Engineer: Which surface of the target does the binder cover?

Analyst: The target is 60S ribosomal protein L38 from lamiids. The site is mostly helical, taking in a helix near the N-terminus, the loops flanking it, part of a later helix and a little of one strand. Every structure and outcome here is a prediction, and none rests on a binding measurement.

Engineer: The binder is an antibody Fv, numbered sequentially along each chain.

Target: MPMQIHEIKYFLLTARRKDARSVKIKRSKDVVKFKVRCSNYLYMLCVFDMEKADKLKQLLPPGLSVQDL

Starting design: VH: QVQLVESGPALVKPTQTLTLTCSFSGFSLNSSGVAISWIRQPPGKALEWLALIVWYDPKYYSSSLKTRLTISKDTSKSQVVLTMTNMDPVDTATYYCARDLSDSNVDTFAYELWGRGTLVTVSS VL: QPVLTQPPSASGTPGQRVTISCSGSSSNLADDYMSWYQQVPGTAPKLLIYGNNKRPSGVPDRFSGSKSATSASLAISGLQSEDEADYYCAASSLAVPDDEVFGGGTKLTVL

The two are predicted to dock like this:
């Protein structure tokens, strides 16, 4: 059901929307999944490079609720 | 063949609304996503970014012009549309649509594919 | 917002190596990515360099890009008469994607 985004830069644009409410981060052995909840949709990005995933977390908007599971 | 073509050219009077259409062919939406921008260039001057639409959802606008700009898409017609309200002679420029990099390992914005451009003249 | 400054003009003779600089006025973030565009008068810009130093398909390897913390350079080796054009640098950052900035351009003349 989540709409998948494939590029970090487009995920960040989505996370910066006014209607973005929260981001959930789920870490697995091979992949880190970022999910941003907006008013009508849930968007997901899969990041396979752990260093890039850590950098992406640091770039998330400061006013956004982040749950790092 | 992959290409972008802007509508126009256009002659617009001050205060009128400009509508430009970017028609594209040779590519489609896929799992890697697509983004289209509008960029303008006044005669003899530098390029200025205006707006971006990502095919999955987000729209972004130049902070100085955002109250005058609307970007939208019509997927059935393979078109992106820019509307700019309250045109002024200083808005005279060549307007381009351009496609952002489609490389799967993309950490940057850069425009790999450009339309030929369309001249918009704003005069009384 | 960073301002990108380029020399307004540059020149060289066929066969020479020419560099065009692009510097930030107050800040160039370490994570900024630089790109370079060539524009022949009357035509649309063409992407030469992205991601600081990468060439898209079809761009000859005599075009190269480099970046330091405060500046970027486009180098053109083996200068040819068809290289006479305007050259623009641009900066992009994942932190501020809606603030893509173009330099003022450099007119390259081939003597």
């Amino acid at each position: 059901m989540p709409m998948q985004i494939h590029e970090i830069k487009y995920f960040l644009l989505t996370a910066r929307r006014k209607d973005a409410r929260s981001v959930k981060i789920k870490r697995s052995k091979d992949v880190v999944k970022f999910k941003v909840r907006c008013s009508n949709y849930l968007y997901m990005l899969c990041v396979f490079d752990m260093e890039k995933a850590d950098k992406l977390k640091q770039l998330l908007p400061p006013g956004l609720s982040v749950q790092d599971l | 063949q992959v290409q972008l073509v802007e509508s126009g050219p256009a002659l617009v009077k001050p205060t009128q609304t400009l509508t430009l259409t970017c028609s594209f062919s040779g590519f489609s939406l896929n799992s890697s996503g697509v983004a289209i921008s509008w960029i303008r260039q006044p005669p003899g001057k530098a390029l200025e970014w205006l707006a971006l639409i990502v095919w999955y959802d987000p729209k972004y606008y130049s902070s100085s012009l955002k109250t005058r700009l609307t970007i939208s898409k019509d997927t059935s017609k393979s078109q992106v549309v820019l509307t700019m309200t309250n045109m002024d002679p200083v808005d005279t420029a060549t307007y381009y649509c351009a496609r952002d990099l489609s490389d799967s390992n993309v950490d940057t914005f850069a425009y790999e594919l450009w339309g030929r451009g369309t001249l918009v003249t704003v005069s009384s | 917002q960073p301002v990108l400054t380029q020399p307004p003009s540059a020149s060289g003779t066929p066969g020479q190596r020419v560099t065009i600089s692009c510097s930030g006025s107050s800040s160039n973030l370490a994570d900024d990515y630089m790109s370079w565009y060539q524009q022949v008068p009357g035509t649309a810009p063409k992407l030469l360099i992205y991601g600081n130093n990468k060439r898209p398909s079809g761009v000859p390897d005599r075009f190269s890009g480099s970046k330091s913390a405060t500046s970027a350079s486009l180098a053109i080796s083996g200068l040819q008469s068809e290289d006479e054009a305007d050259y623009y640098c641009a900066a992009s950052s994942l932190a501020v994607p809606d603030d893509e900035v173009f330099g003022g351009g450099t007119k390259l003349t081939v003597l």

With that design as the reference, what does heavy-chain S32→K + V54→T do?

Analyst: Computed binding stays about level, so the reference stands. The changes put a positive charge in CDR-H1 and a hydroxyl in CDR-H2, but neither the starting design nor this variant settles into a reliable pose, so no contacts can be compared.

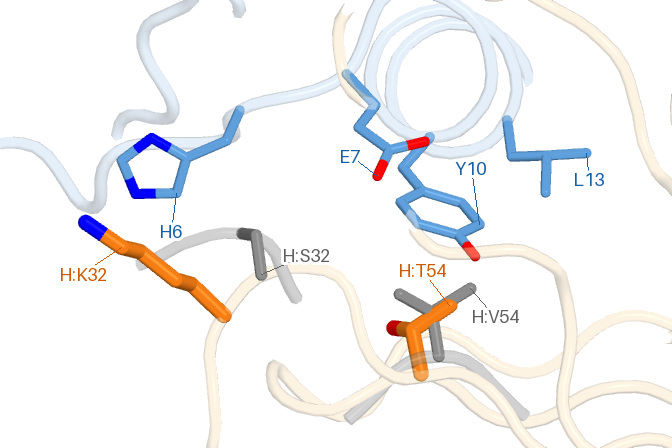
Heavy-chain S32→K + V54→T with target H6, E7, Y10 and L13, with old side chains gray, new ones orange and target residues blue. The close-ups each come from a single predicted structure, whose polar contacts are dashed; the text counts only contacts that most of the models share.

Engineer: What about heavy-chain S31→K + L52→I + D57→L?

Analyst: The prediction hardly moves, and the changes are dropped. CDR-H1 gains a lysine while CDR-H2 loses an acid and swaps one aliphatic shape for another, yet the binder's placement remains uncertain.

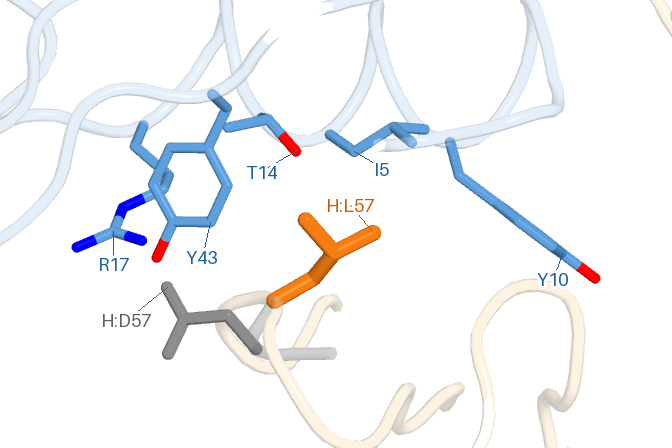
Heavy-chain D57→L with target I5, Y10, T14, R17 and Y43.

Engineer: And heavy-chain P58→F + F109→Y + light-chain P97→L?

Analyst: There is no predicted gain or loss, though a pose does emerge. Heavy-chain F58 lies against target L13 and R17, heavy-chain Y109 against target K9, and light-chain L97 against target L12, L13 and R16. Such groups suit leucines and the carbon stems of basic residues, but the contacts bring no advantage and the reference stays.

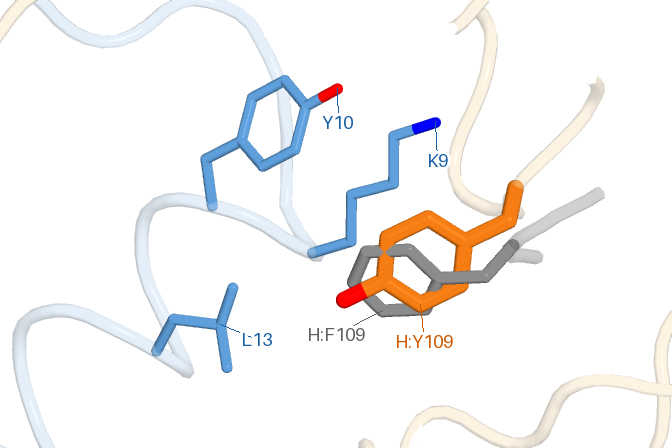
Heavy-chain F109→Y with target K9, Y10 and L13.

Engineer: How does heavy-chain S32→Y + D100→N + light-chain L94→G fare?

Analyst: It comes out behind in the prediction. CDR-H1 gains a ring, CDR-H3 loses a charge and CDR-L3 loses a hydrophobic side chain. Either removal could matter, but without a trustworthy pose the cause is open.

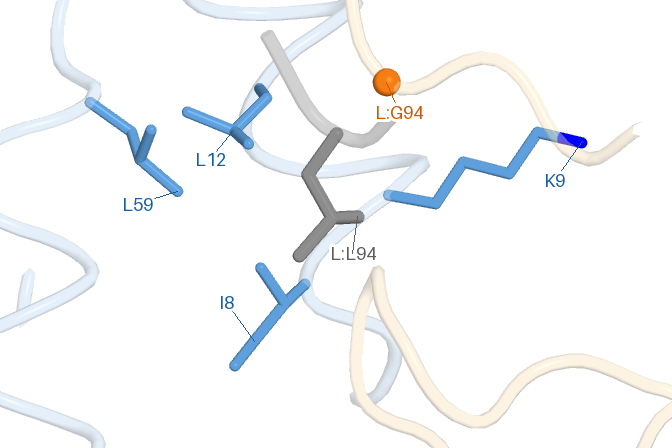
Light-chain L94→G with target I8, K9, L12 and L59.

Engineer: Suppose we take heavy-chain V34→D + L101→E?

Analyst: Computed binding goes down. Two hydrophobic residues, in CDR-H1 and CDR-H3, become acids. Charges are costly to bury, which may contribute, though the placement is too uncertain to show it.

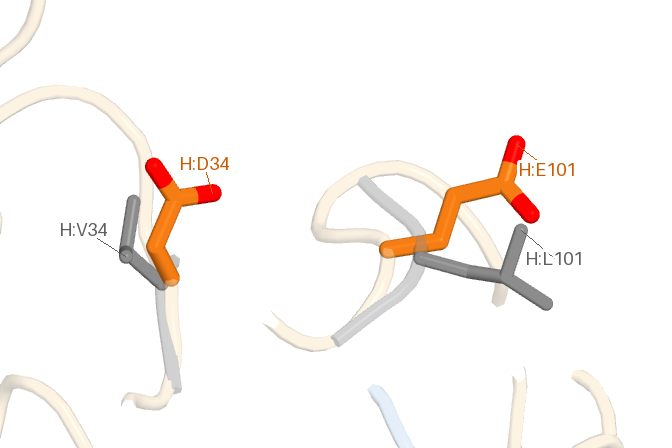
Heavy-chain V34→D + L101→E, with the old binder overlaid on the new pose and no target residue near enough to draw.

Engineer: What happens with heavy-chain S31→L + Y56→L?

Analyst: The variant draws level with the reference in the prediction and is not kept. Leucines replace a small polar residue in CDR-H1 and an aromatic one in CDR-H2, without giving the binder a definite place on the target.

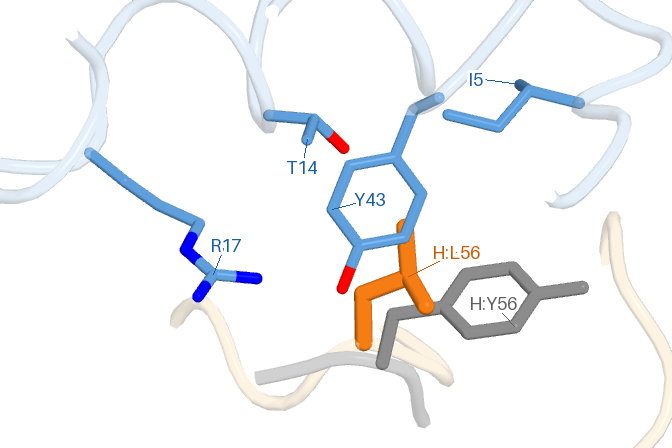
Heavy-chain Y56→L with target I5, T14, R17 and Y43, the old binder overlaid on the new pose.

Engineer: And heavy-chain S32→T + P58→G + light-chain P97→I?

Analyst: Computed binding is essentially unchanged, so the reference holds. This variant does take up a pose, with heavy-chain T32 touching target H6 and light-chain I97 meeting target K9 and L13. Heavy-chain G58, lacking a side chain, finds no consistent partner. Again an aliphatic residue at light-chain 97 reaches the helix without an overall benefit.

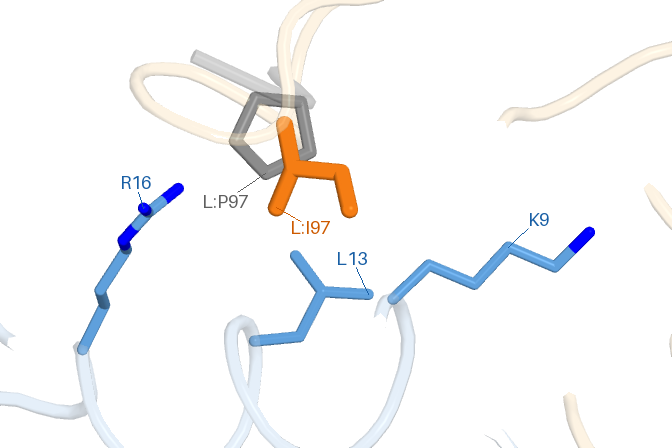
Light-chain P97→I with target K9, L13 and R16.

Engineer: What of heavy-chain P58→R + T108→F + light-chain D31→E?

Analyst: That is a predicted loss. It adds a positive charge to CDR-H2, a ring to CDR-H3 and a longer acid to CDR-L1. No dependable pose forms, so contacts cannot explain the result.

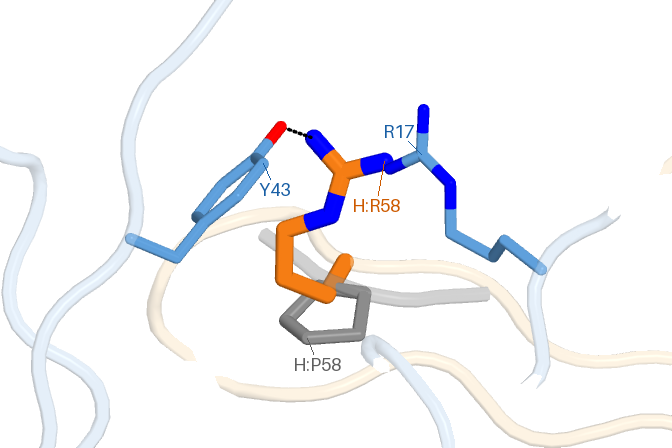
Heavy-chain P58→R with target R17 and Y43, the old binder overlaid on the new pose.

Engineer: How about heavy-chain G33→S + Y60→F + V106→I?

Analyst: The modelled interface is neither better nor worse, and nothing is carried forward. The changes are modest, adding a hydroxyl in CDR-H1, removing one in CDR-H2 and adding a carbon in CDR-H3. The pose stays unresolved.

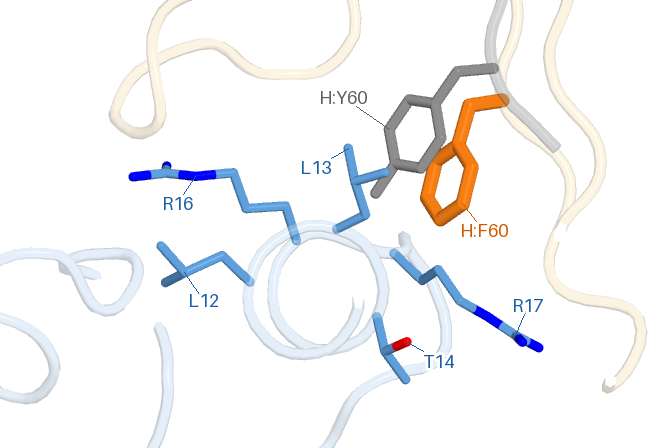
Heavy-chain Y60→F with target L12, L13, T14, R16 and R17.

Engineer: Where does heavy-chain D57→Y + Y60→N + light-chain A95→P land?

Analyst: About even with the reference in the prediction, so it is set aside. CDR-H2 gains a ring at one position and loses one at another, while proline restricts the CDR-L3 backbone. No clear binding mode results.

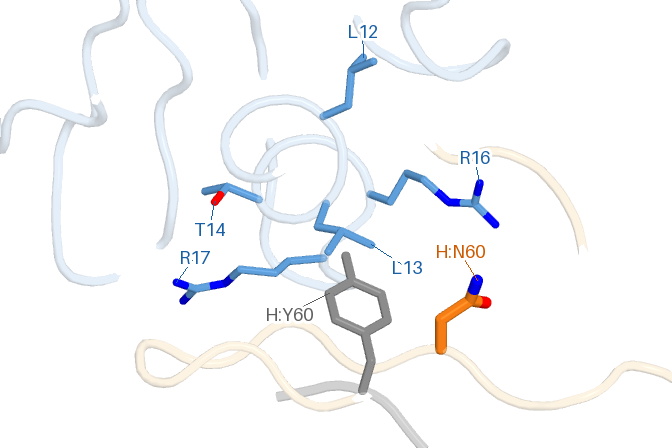
Heavy-chain Y60→N with target L12, L13, T14, R16 and R17.

Engineer: What does heavy-chain A35→L + D107→Q give?

Analyst: The modelled interface deteriorates. CDR-H1 gains bulk and CDR-H3 loses a negative charge, but with the binder's position undetermined, neither change can be singled out.

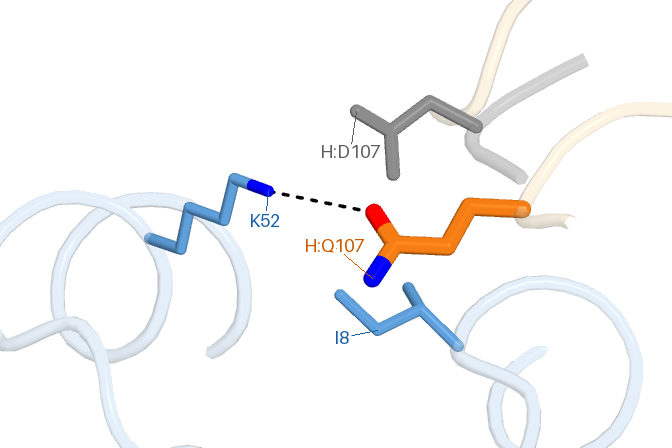
Heavy-chain D107→Q with target I8 and K52.

Engineer: And heavy-chain S31→H + D107→Y?

Analyst: Computed binding holds roughly steady, and the reference remains. A pose appears in which heavy-chain Y107 rests against target I8, a reasonable hydrophobic pairing, while heavy-chain H31 makes no lasting contact. So losing the acid at heavy-chain 107 is not always costly in this background.

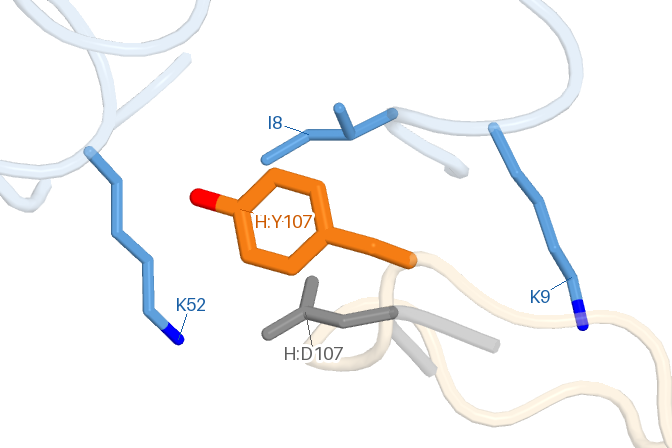
Heavy-chain D107→Y with target I8, K9 and K52.

Engineer: What about heavy-chain P58→E + L101→G + F109→D?

Analyst: This variant falls behind in the prediction. Three nonpolar residues in CDR-H2 and CDR-H3 give way to two acids and a glycine. There is no reliable pose to inspect, but as with heavy-chain V34→D + L101→E, trading hydrophobic surface for acids seems unhelpful.

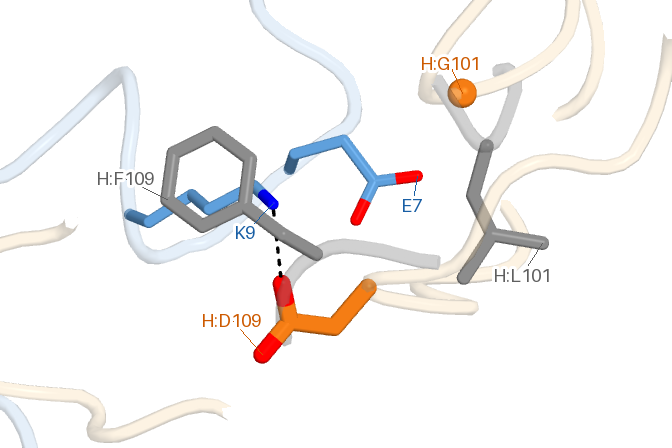
Heavy-chain L101→G + F109→D with target E7 and K9, the old binder overlaid on the new pose.

Engineer: How does heavy-chain G33→S + Y56→N + light-chain A95→R do?

Analyst: It brings a large predicted gain and becomes the reference. The previously unplaced binder now has a defined pose. In CDR-H1, S33 hydrogen-bonds to target E7. In CDR-H2, N56 hydrogen-bonds to target T14, makes a backbone hydrogen bond with target R17 and sits against target Y43. In CDR-L3, R95 makes a backbone hydrogen bond with target R16.

These polar links plausibly anchor both ends of the helix, with asparagine's compact amide able to donate and accept. No change earns the credit alone, and heavy-chain G33→S made no evident difference in its earlier combination.

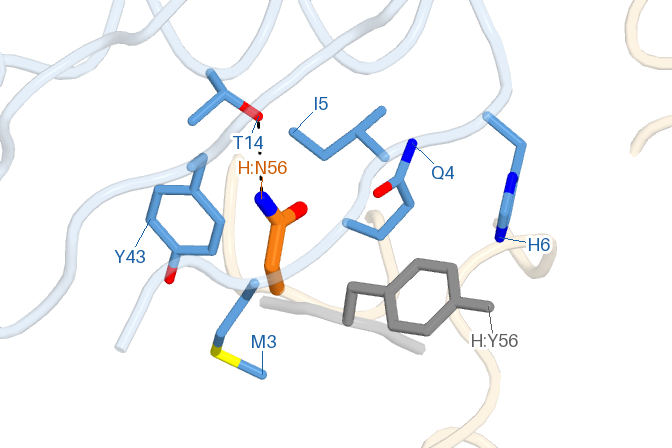
Heavy-chain Y56→N with target M3, Q4, I5, H6, T14 and Y43.

Engineer: From that reference, what does heavy-chain A35→L + V54→L do?

Analyst: The modelled interface improves, and both changes join the reference. Heavy-chain A35 and V54 already touch target Y10. The leucines keep those contacts, and L54 also reaches target L13, while light-chain R95 picks up target L59. The longer side chains probably fill space around the helix's hydrophobic face, though their shares cannot be separated. Heavy-chain A35→L was part of a losing variant earlier, so its value may depend on the surrounding residues.

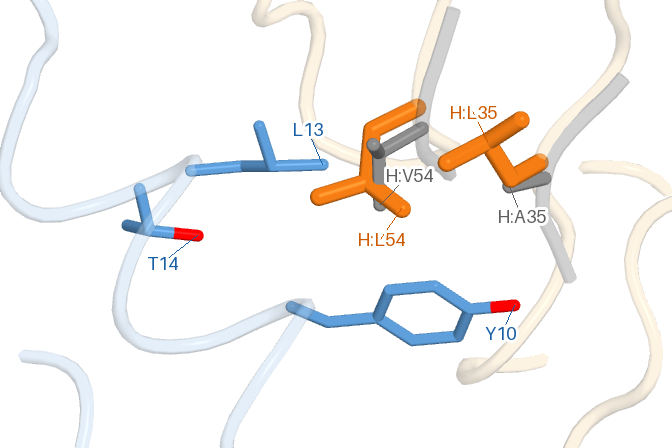
Heavy-chain A35→L + V54→L with target Y10, L13 and T14.

Engineer: And heavy-chain T108→S + light-chain V96→T?

Analyst: The prediction is much the same, so neither is kept. Heavy-chain 108 makes a backbone hydrogen bond with target K9 as either threonine or serine, suggesting that the methyl group matters little. Light-chain 96 has no persistent target contact before or after.

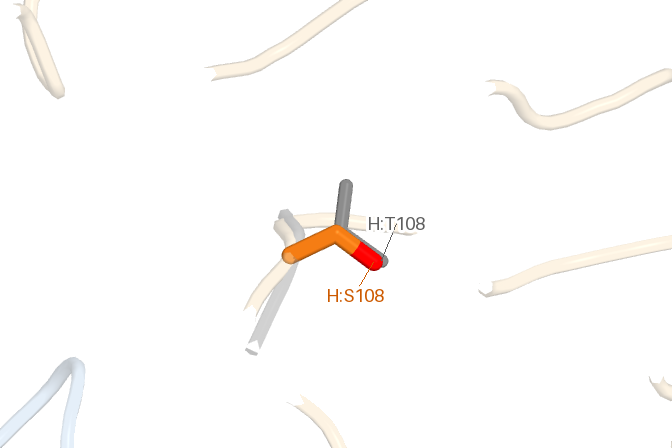
Heavy-chain T108→S, with no target residue near enough to draw.

Engineer: What follows from heavy-chain S33→G + L54→V + N56→Y?

Analyst: Computed binding goes down sharply, and the reference stands. All three return to their starting identities. Heavy-chain G33 still has a backbone hydrogen bond with target E7 but no hydroxyl to offer, and the shorter V54 only grazes target Y10 and L13. Heavy-chain Y56 lies against target I5 and Y10, giving up the asparagine's links to T14, R17 and Y43.

Elsewhere, heavy-chain F109 gains contact with target Y10, but heavy-chain D107 loses its salt bridge to target K52. Heavy-chain L35 and light-chain R95 are still present, so they evidently cannot sustain the predicted gain by themselves.

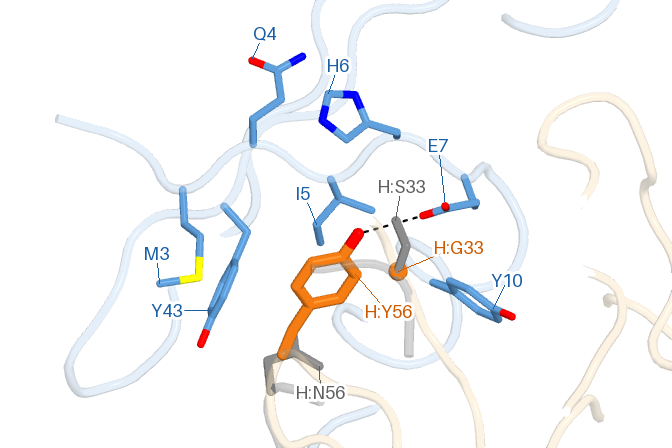
Heavy-chain S33→G + N56→Y with target M3, Q4, I5, H6, E7, Y10 and Y43.

Engineer: And heavy-chain V34→Q + S104→D + light-chain R95→Y?

Analyst: It comes out far behind in the prediction and is dropped. The pose shifts. Heavy-chain 34, which only brushed target Y10 as valine, now hydrogen-bonds to the backbone of target Q4 and H6 and lies against I5 and H6. Heavy-chain D104 retains little of the serine's contact with target H6. Light-chain Y95 meets target I8, K52, K55 and L59, but lacks the arginine's backbone bond with target R16.

Other contacts appear too: light-chain D31 forms a salt bridge with target K55, light-chain Y33 hydrogen-bonds to target K52, and heavy-chain F109 touches target Y10. However, heavy-chain S33 loses target E7, and heavy-chain D100 and L101 lose their salt bridge and backbone bond with target K9. The new contacts apparently cannot replace that hold on the helix, though which change moves the binder is unclear.

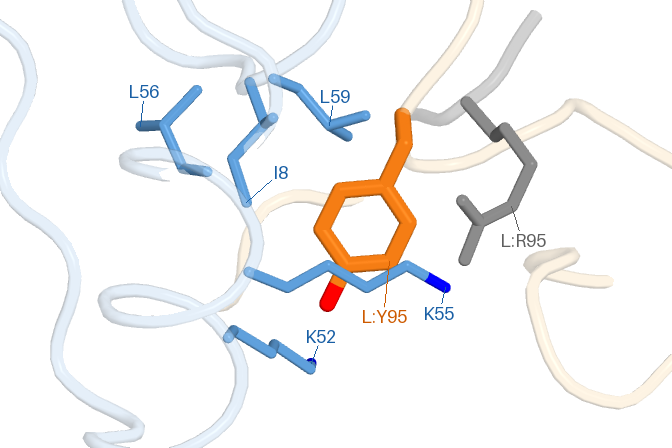
Light-chain R95→Y with target I8, K52, K55, L56 and L59, the old binder overlaid on the new pose.

Engineer: Which design is best overall?

Analyst: The one carrying heavy-chain G33→S + A35→L + V54→L + Y56→N + light-chain A95→R. It comes out far ahead of the start in the prediction, and its modelled interface is moderately confident.

Final design: VH: QVQLVESGPALVKPTQTLTLTCSFSGFSLNSSSVLISWIRQPPGKALEWLALILWNDPKYYSSSLKTRLTISKDTSKSQVVLTMTNMDPVDTATYYCARDLSDSNVDTFAYELWGRGTLVTVSS VL: QPVLTQPPSASGTPGQRVTISCSGSSSNLADDYMSWYQQVPGTAPKLLIYGNNKRPSGVPDRFSGSKSATSASLAISGLQSEDEADYYCAASSLRVPDDEVFGGGTKLTVL

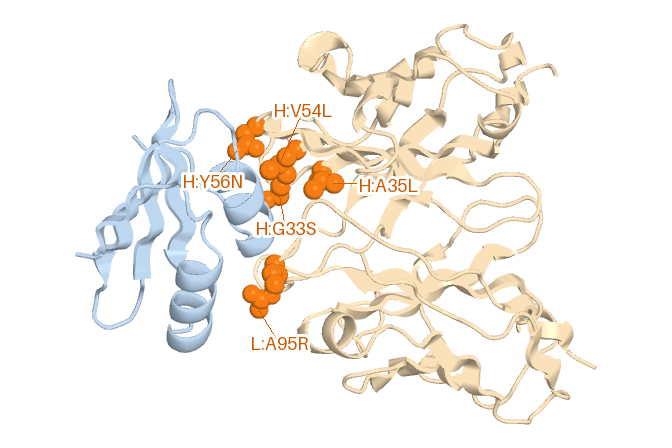
The whole final complex, with the target pale blue, the binder pale orange and side chains that differ from the start as orange spheres.

Engineer: So what does this target want from a binder?

Analyst: The predictions favor hydrophobic cover over the first helix, held by polar links. Target Y10 and L13 form the center, suiting leucines at heavy-chain 35 and 54. Heavy-chain P58, Y60 and F109 and light-chain P97 also surround target L13, while light-chain L94 covers target K9, L12 and L59.

Around that center, the favored combination has a small hydroxyl at heavy-chain 33 for target E7, a compact amide at heavy-chain 56 for target T14, and arginine at light-chain 95 beside target R16 and L59. Acids at heavy-chain 100 and 107 pair with target K9 and K52. These preferences come from grouped changes and modelled contacts, so each is an inference.

The predictions argue against trading hydrophobic loop residues for acids, against combinations that put tyrosine at heavy-chain 56 or light-chain 95 in this pose, and against gaining outlying contacts at the expense of the bonds to target E7 and K9.